Designing a minibinder against an archaeal universal stress protein

The site on UspA, a universal stress protein from Archaea, poses a mixed chemical problem. A β-strand offers backbone groups that need hydrogen-bond partners, while its largely hydrophobic side chains lie among histidines and arginines. A binder has to cover the greasy surface without leaving polar groups stranded. All structures and binding effects described here are computed, and experiments would be needed to confirm them.

Target sequence: MYETIVVPTDGSSQSDAAVDHAVELARHHGSEIHVVYVADSNRDSLTTQGGEVVDALEQEGEQVVSEAVDRADAGTDISGDVLTGDPVETILDYAHSVGSGLIVMGTAGRRGLDRFLLGSTTERVVRLSSVPVLTVRAQEE

Starting minibinder, 69 residues: EFDVDRFEPPESENGFELFLHFPDRELLEAFLEAVRSNPEFTVEPEREGDERAFLVRRGDRVVAHILLN

Co-folded model of the target and the binder:
């Protein structure tokens, strides 16, 4: 289960928490961590037209995964990858391709829908994954 | 190669809640059996008779929630 871990990230504080937790698991289990950023080819928000938006997302993704890798404790077996496509399909296909036994994701909680609050990508990954998914949610103060 | 003898569930000490979602009952039951074999942890249904949601504790501390999808 813990040998290979995939951690999708979008640079949010929620996905950062997921990366940090995966690093902690790797410290205990000697895991290989794949941090992945998916440049959404369908775009979840429209500000510009055409392929230039995808190129910008890919450049952002390189920075996001690089920062996540650099933040990990020394000696962590961690790498970053930027992929392009539909976020859910791409995350699941990547996890399968690397033989991952666990996906670790952050959540985008909504006030008033406690432990079942998931962002749309996270909820769909949980629903469609053939491997366990660990979701990490910040506790309310 | 599932390393059940070295299971260390995530702790919520840093202000996080951890939810482990299993895609099927066979994986869930294998995981629960592994956790129950480790004396550091206890596993109990979240509610009496619940077969789909469990709490994992280390002492008095809830360290993870286990869910069947």
């Amino acid at each position: 289960m813990y040998e290979t871990i995939v951690v999708p990230t979008d640079g949010s504080s929620q996905s950062d928490a997921a990366v940090d937790h995966a690093v902690e698991l790797a410290r205990h289990h000697g895991s290989e961590i794949h941090v992945v950023y998916v440049a959404d080819s369908n775009r979840d928000s429209l500000t510009t037209q055409g392929g230039e938006v995808v190129d910008a997302l890919e450049q952002e993704g390189e920075q996001v995964v690089s920062e996540a890798v650099d933040r990990a404790d020394a000696g962590t077996d961690i790498s970053g990858d930027v992929l392009t496509g539909d976020p859910v399909e791409t995350i699941l296909d990547y996890a399968h391709s690397v033989g991952s036994g666990l996906i670790v994701m952050g959540t985008a909680g909504r006030r008033g829908l406690d432990r079942f609050l998931l962002g749309s990508t996270t909820e769909r990954v949980v629903r469609l994954s053939s491997v366990p998914v660990l979701t990490v949610r910040a506790q309310e103060e | 190669e599932f390393d059940v003898d070295r299971f260390e569930p995530p702790e919520s000490e840093n202000g996080f809640e951890l939810f482990l979602h299993f895609p099927d009952r066979e994986l869930l039951e294998a995981f629960l059996e592994a956790v129950r074999s480790n004396p550091e942890f206890t596993v109990e249904p979240e509610r009496e008779g619940d077969e789909r949601a469990f709490l994992v504790r280390r002492g008095d501390r809830v360290v993870a929630h286990i869910l069947l999808n």

At the outset, the binder's first strand runs along the target's last one, with backbone hydrogen bonds from binder G15, E17, F19 and H21 to target Q139, R137, T135 and V133, respectively. Both chains have a histidine at position 21. Each step makes one substitution in the current lead, initially this starting design, and is compared with it.

1. F19Q, in the binder's first strand, ranks worse. The phenylalanine lies against target R115 and R137, whereas glutamine leaves both for target F116, though the backbone still pairs with T135. A flat ring probably suits those long arginine side chains better than a flexible amide does. F19 stays.

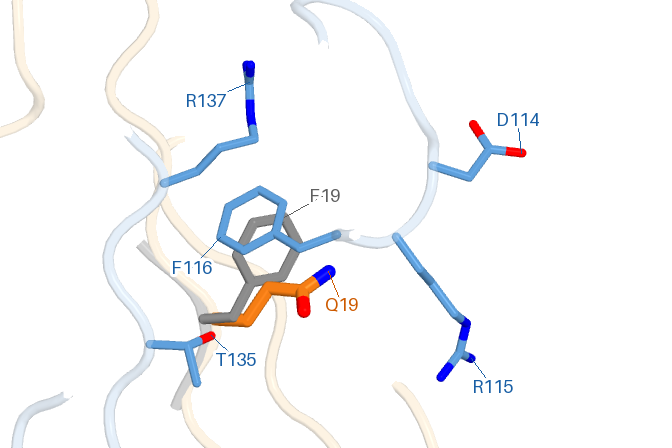
F19Q near target R115, F116, T135 and R137, with the old side chain in gray, the new one in orange and target residues in blue. Each close-up shows one of several predicted models, with close polar atoms joined by dashes; the text follows the consensus of the predictions, so the two can differ.

2. L18I, one position earlier in the strand, leaves predicted affinity about level. Isoleucine keeps leucine's contacts with target H21 and V136 and adds L134. The patch seems to accept either branching pattern, and the lead keeps its leucine.

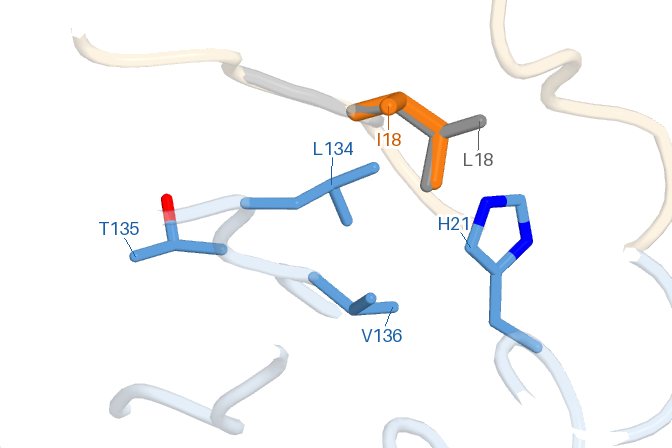
L18I beside target H21, L134, T135 and V136.

3. With L18F, the design ranks about the same. The ring meets target H21 and V136 just as leucine does, while binder F7 loses touch with target Y2. There appears to be room for a larger hydrophobic group but no reward for it, so the lead is unchanged.

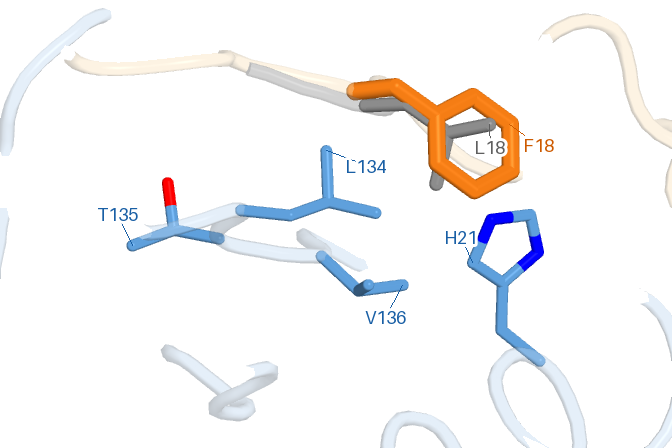
L18F with target H21, L134, T135 and V136.

4. P10S, in the binder's N-terminal loop, makes no appreciable difference to the ranking. Proline only grazes target H21 and L134, and serine settles against target E24 instead. Trading these peripheral contacts, and giving up proline's rigidity, seems to matter little. The substitution is not kept.

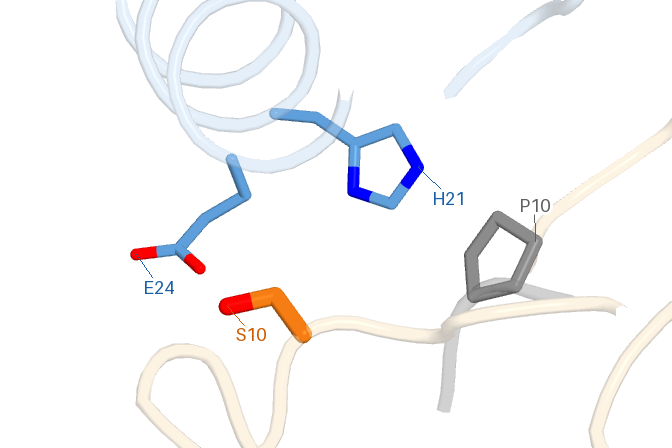
P10S near target H21 and E24, with the old binder superimposed on the new pose.

5. Predicted binding holds steady with N69Q, at the binder's C-terminus. Asparagine touches target V126 and hydrogen-bonds to its backbone. The longer glutamine gives up that bond but rests against both V126 and R127, apparently an even exchange. N69 remains.

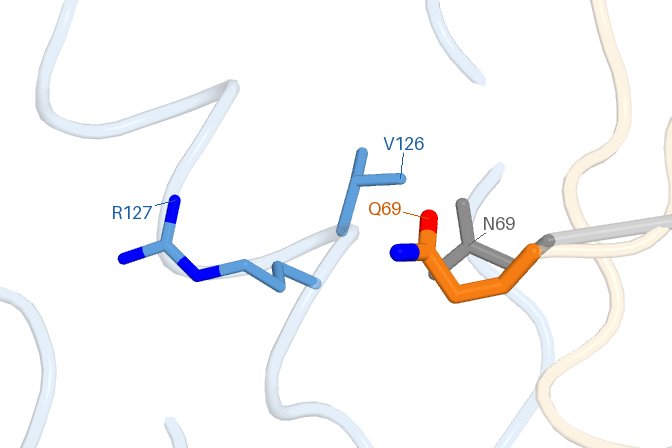
N69Q next to target V126 and R127.

6. E8R, in the N-terminal loop, is predicted to strengthen binding. Glutamate only brushes target H29, but arginine lies against target H28, and its backbone hydrogen-bonds to target Y2 and H29. Binder P10 also reaches target L25, F16 reaches target H21, and F19 adds a backbone hydrogen bond to T135, while binder H21 loses its packing contact with V133. The likely benefit is a loop better seated against the target's helix, with no new salt bridge involved. This design becomes the current lead.

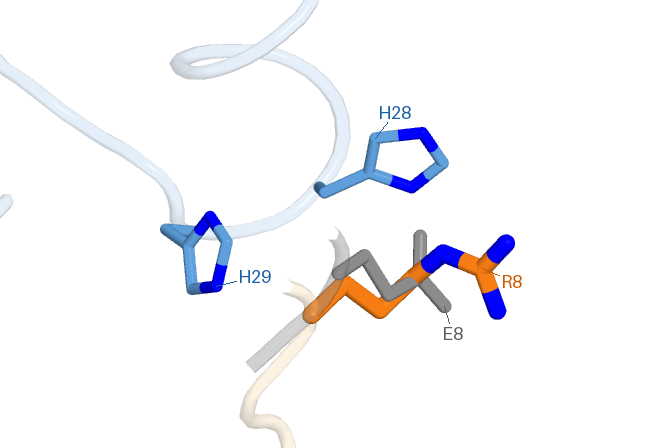
E8R alongside target H28 and H29.

7. Predicted affinity falls with E13L, further along the same loop. Glutamate rests against target H21, whereas leucine finds no lasting partner. Binder F2 also lets go of target M1, and both F7 and R8 lose their contacts with target Y2. The polar residue may help position the whole loop, so the lead retains E13.

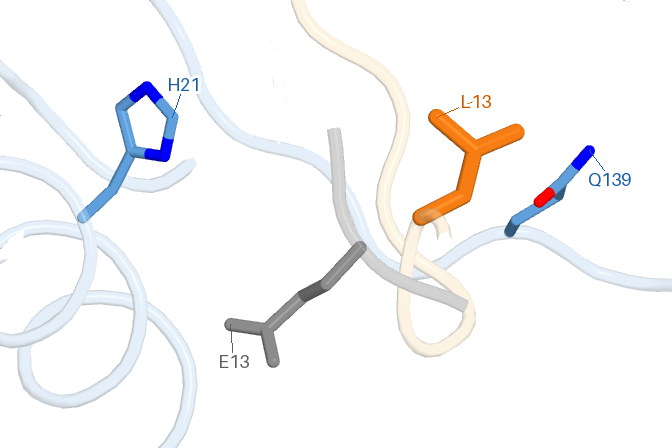
E13L with target H21 and Q139.

8. H21M, in the binder's first strand, ranks far worse. The histidine fits against target V126 and T135, hydrogen-bonds to T135, and pairs through its backbone with V133. With methionine, no reliable bound arrangement emerges, so there are no new contacts to interpret. A flexible thioether may be a poor stand-in for a rigid, polar ring, and the histidine stays.

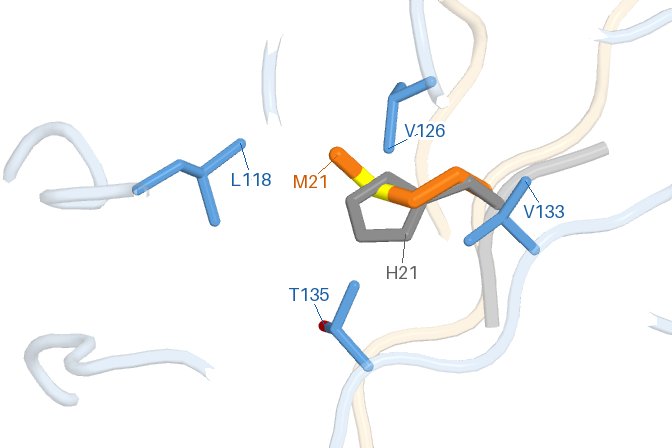
Binder H21M among target L118, V126, V133 and T135.

9. N69Y is predicted to weaken binding. Tyrosine exchanges the hydrogen bond to the backbone of target V126 for contact with V126 and R127. Glutamine has the same partners without penalty in step 5, so the contacts alone do not explain this; the bulky ring may be awkward to accommodate. The substitution is dropped.

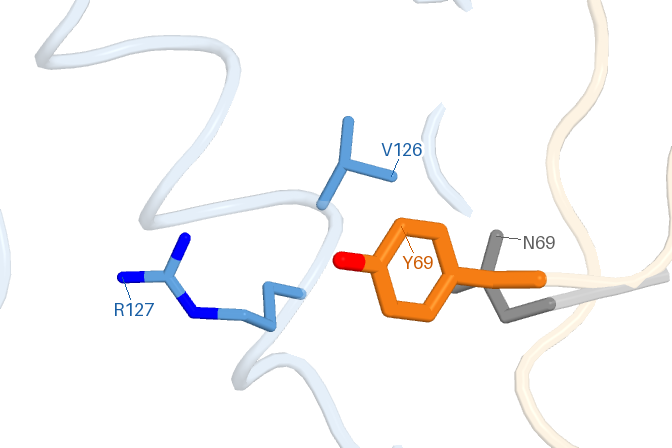
N69Y beside target V126 and R127.

10. H21F in the binder brings a large fall in predicted affinity. Phenylalanine preserves the contacts with target V126 and T135 and the backbone pairing with V133, but cannot make histidine's side-chain hydrogen bond to T135. Binder F2, F7 and F16 also lose target M1, Y2 and H21, respectively. A ring alone is evidently not enough, and some polarity may be needed. The lead is unchanged.

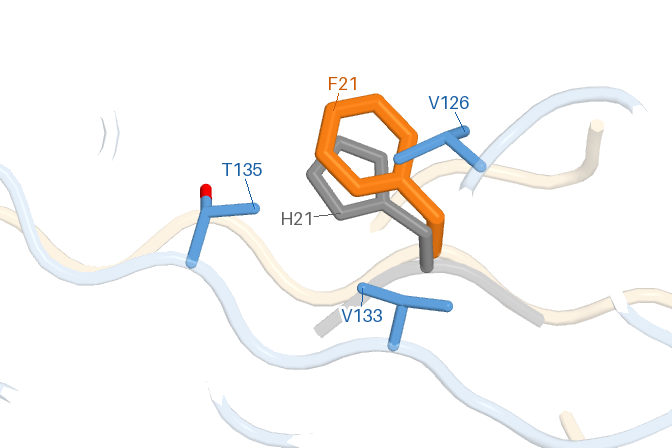
Binder H21F against target V126, V133 and T135.

11. F19L ranks far worse than the current lead. Like glutamine in step 1, leucine keeps the backbone bonds to target T135 but abandons R115 and R137 for F116. Binder R8 loses its hydrogen bonds to target Y2 and H29, and a few contacts gained elsewhere do not compensate. Since a polar and an aliphatic replacement both do badly, the aromatic face is probably what matters, and F19 is retained.

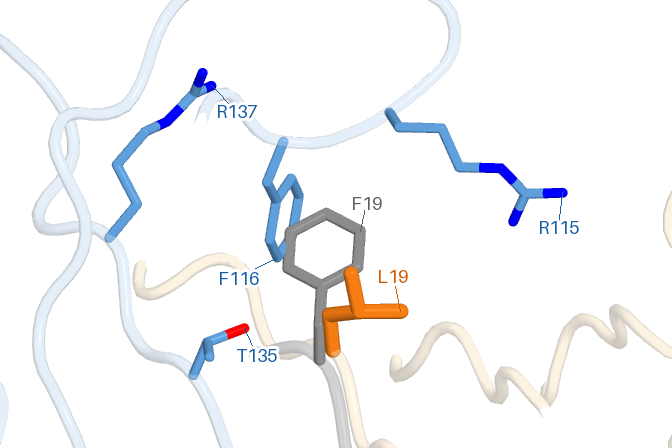
F19L near target R115, F116, T135 and R137.

12. At the binder's N-terminus, E1H lowers predicted affinity. Glutamate makes only glancing contact with target M1, and histidine has no consistent contact at all. The backbone hydrogen bond from binder R8 to target Y2 also disappears. So slight a direct contact hardly explains the result, which may reflect a shift in the loop. E1 stays.

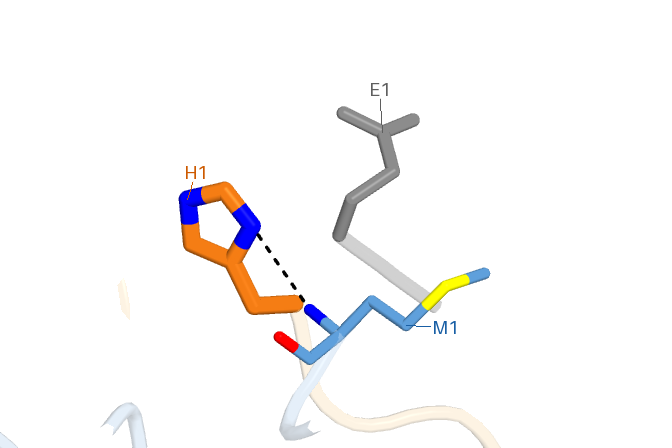
E1H near target M1.

13. L18D is predicted to weaken binding greatly. Aspartate hydrogen-bonds to target H21 and touches L134, but gives up leucine's contact with V136. The backbone bond from binder G15 to target Q139 is lost, as is the one from R8 to target H29. With isoleucine and phenylalanine both tolerated, the likely trouble is a charge on a hydrophobic patch, a cost the new hydrogen bond cannot repay. The lead keeps L18.

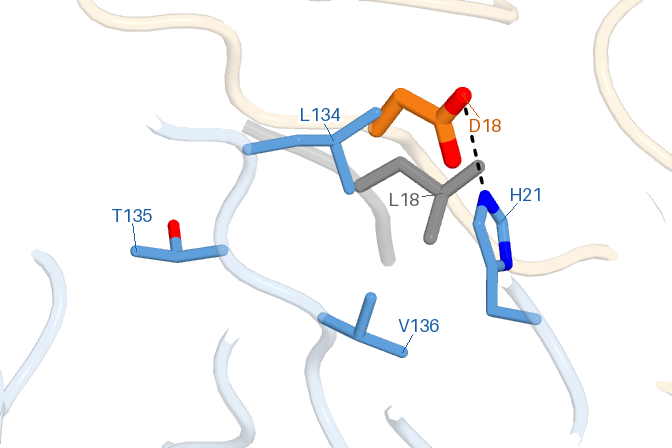
L18D with target H21, L134, T135 and V136.

14. The design carrying R8L ranks worse. Arginine's contact with target H28 and its backbone bonds to Y2 and H29 give way to a faint touch on L25. The loop rearranges, with binder D5 taking up target H29 and binder P10 leaving target L25 and L134. Although the lost bonds belong to the backbone, the arginine side chain seems to favor the conformation that makes them. R8 is retained.

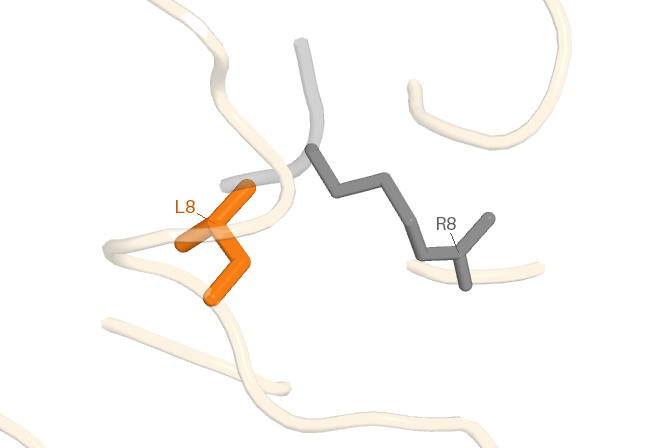
R8L with the old binder superimposed on the new pose and no target residue near enough to show.

15. Predicted affinity drops sharply with L67F, in the binder's fourth strand. Leucine nestles against target R115 and F116, but phenylalanine holds on to neither. Far along the interface, binder F2 loses target M1, and F7 and R8 lose Y2, although a few other contacts form. The larger ring may not fit, shifting how the binder sits. L67 stays.

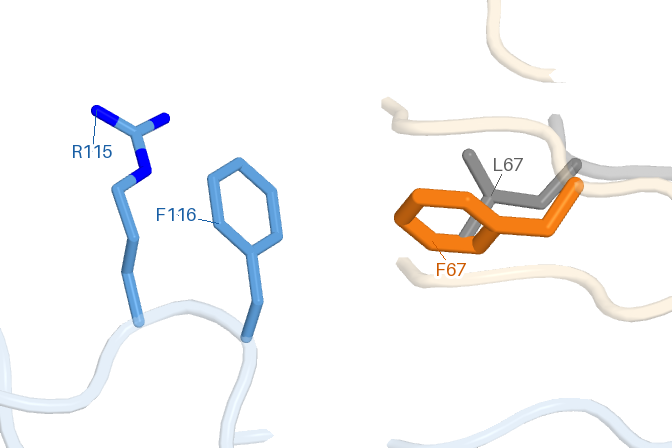
L67F beside target R115 and F116.

16. S12A, in the N-terminal loop, ranks better. Serine has no persistent target contact, and alanine only skims target H21. Binder L18 gains target L134, while F2 loses M1, but both changes also occur in designs that rank worse, so the contacts offer little explanation. Removing the hydroxyl may favor a useful loop conformation. The current lead now carries both E8R and S12A.

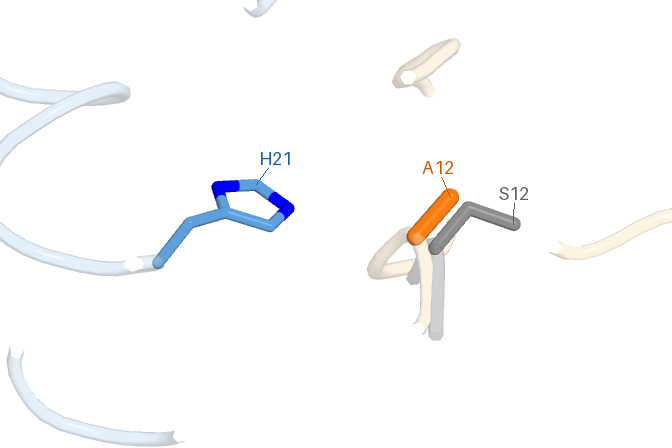
S12A near target H21.

17. N69L has no clear effect on predicted affinity. Leucine replaces the hydrogen bond to the backbone of target V126 with nonpolar contact to the same residue. As with glutamine, that bond appears dispensable, and the lead keeps its asparagine.

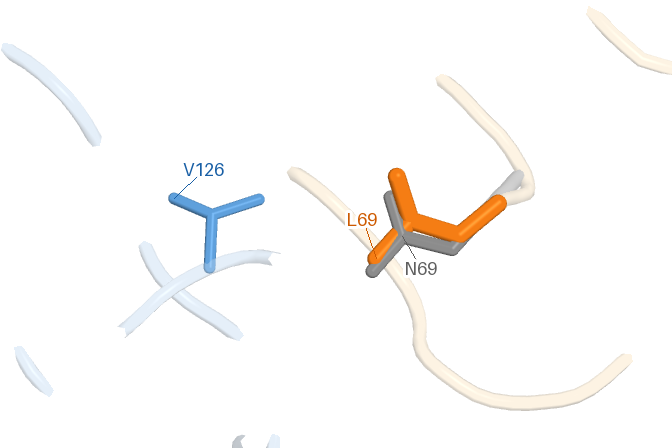
N69L next to target V126.

18. N69R ranks roughly level with the current lead. Arginine hydrogen-bonds to the backbone of target V126, R127 and S129 and lies along R127, where asparagine bonds only to V126. At a chain end, the extra bonds may merely offset the cost of taking a flexible, charged group out of water. It is not carried forward.

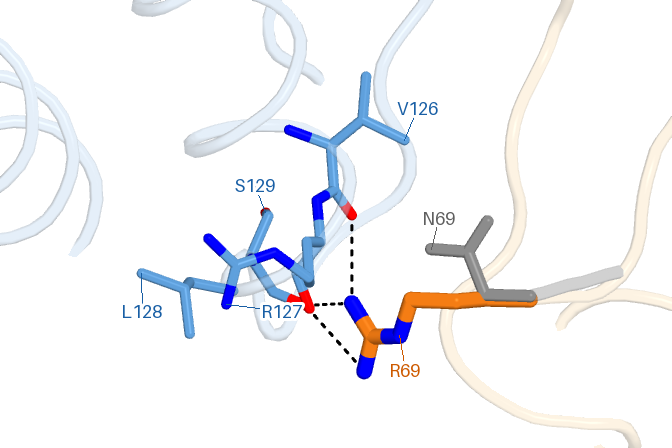
N69R with target V126, R127, L128 and S129.

19. H21Y in the binder leaves the ranking essentially unchanged. Tyrosine keeps the contacts with target V126 and T135 and the backbone pairing with V133, but lacks histidine's hydrogen bond to T135. That particular bond therefore seems inessential, and its loss cannot alone explain step 10. What histidine and tyrosine share, and methionine and phenylalanine lack, is a ring bearing a polar group. The lead keeps histidine.

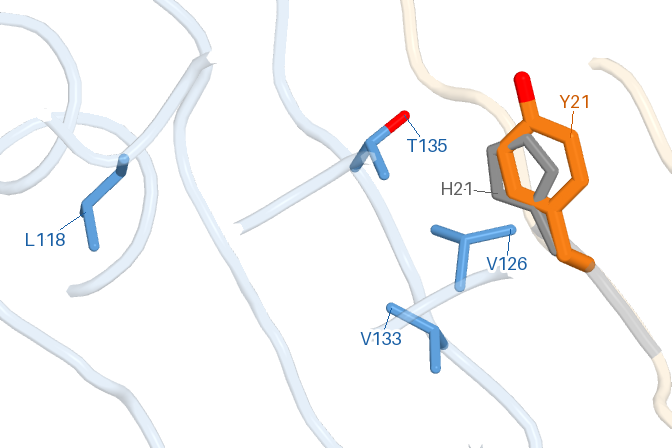
Binder H21Y among target L118, V126, V133 and T135.

The best design overall carries E8R and S12A. It ranks far better than the starting design, and its interface is predicted with confidence.

Final sequence: EFDVDRFRPPEAENGFELFLHFPDRELLEAFLEAVRSNPEFTVEPEREGDERAFLVRRGDRVVAHILLN

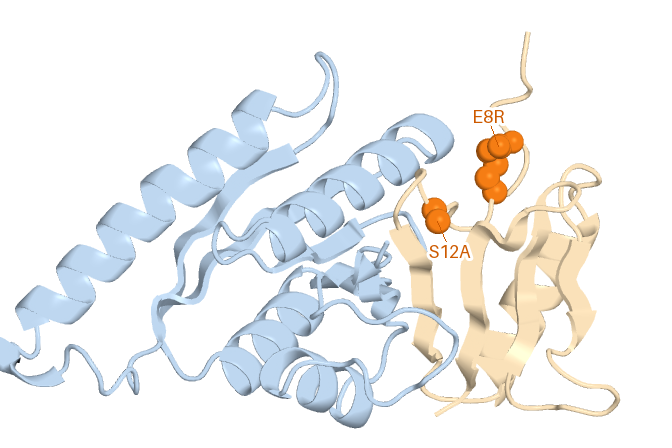
The final complex, with the target in pale blue, the binder in pale orange and the side chains that differ from the start as orange spheres.

For this target, the predictions favor a strand paired with its own, held by backbone bonds from binder positions 15, 17, 19 and 21. Position 18 needs a hydrophobic side chain over target H21 and V136, with leucine, isoleucine and phenylalanine all serving. Position 19 prefers phenylalanine beside target R137, and position 21 a polar aromatic residue, histidine or tyrosine, against V126 and T135. Binder F16, L20, F22 and P23 add nonpolar contacts and E17 forms a salt bridge with target R137, though none of these is varied here.

Beyond the strand, the predictions favor arginine at binder position 8 against target H28, alanine at 12, glutamate at 1 and 13, and leucine at 67. Position 69 accepts several side chains, but extra hydrogen bonds there bring no predicted gain. They argue most strongly against aspartate at 18, leucine at 19, methionine or phenylalanine at 21, and phenylalanine at 67, and less strongly against histidine at 1, leucine at 8 or 13, glutamine at 19 and tyrosine at 69.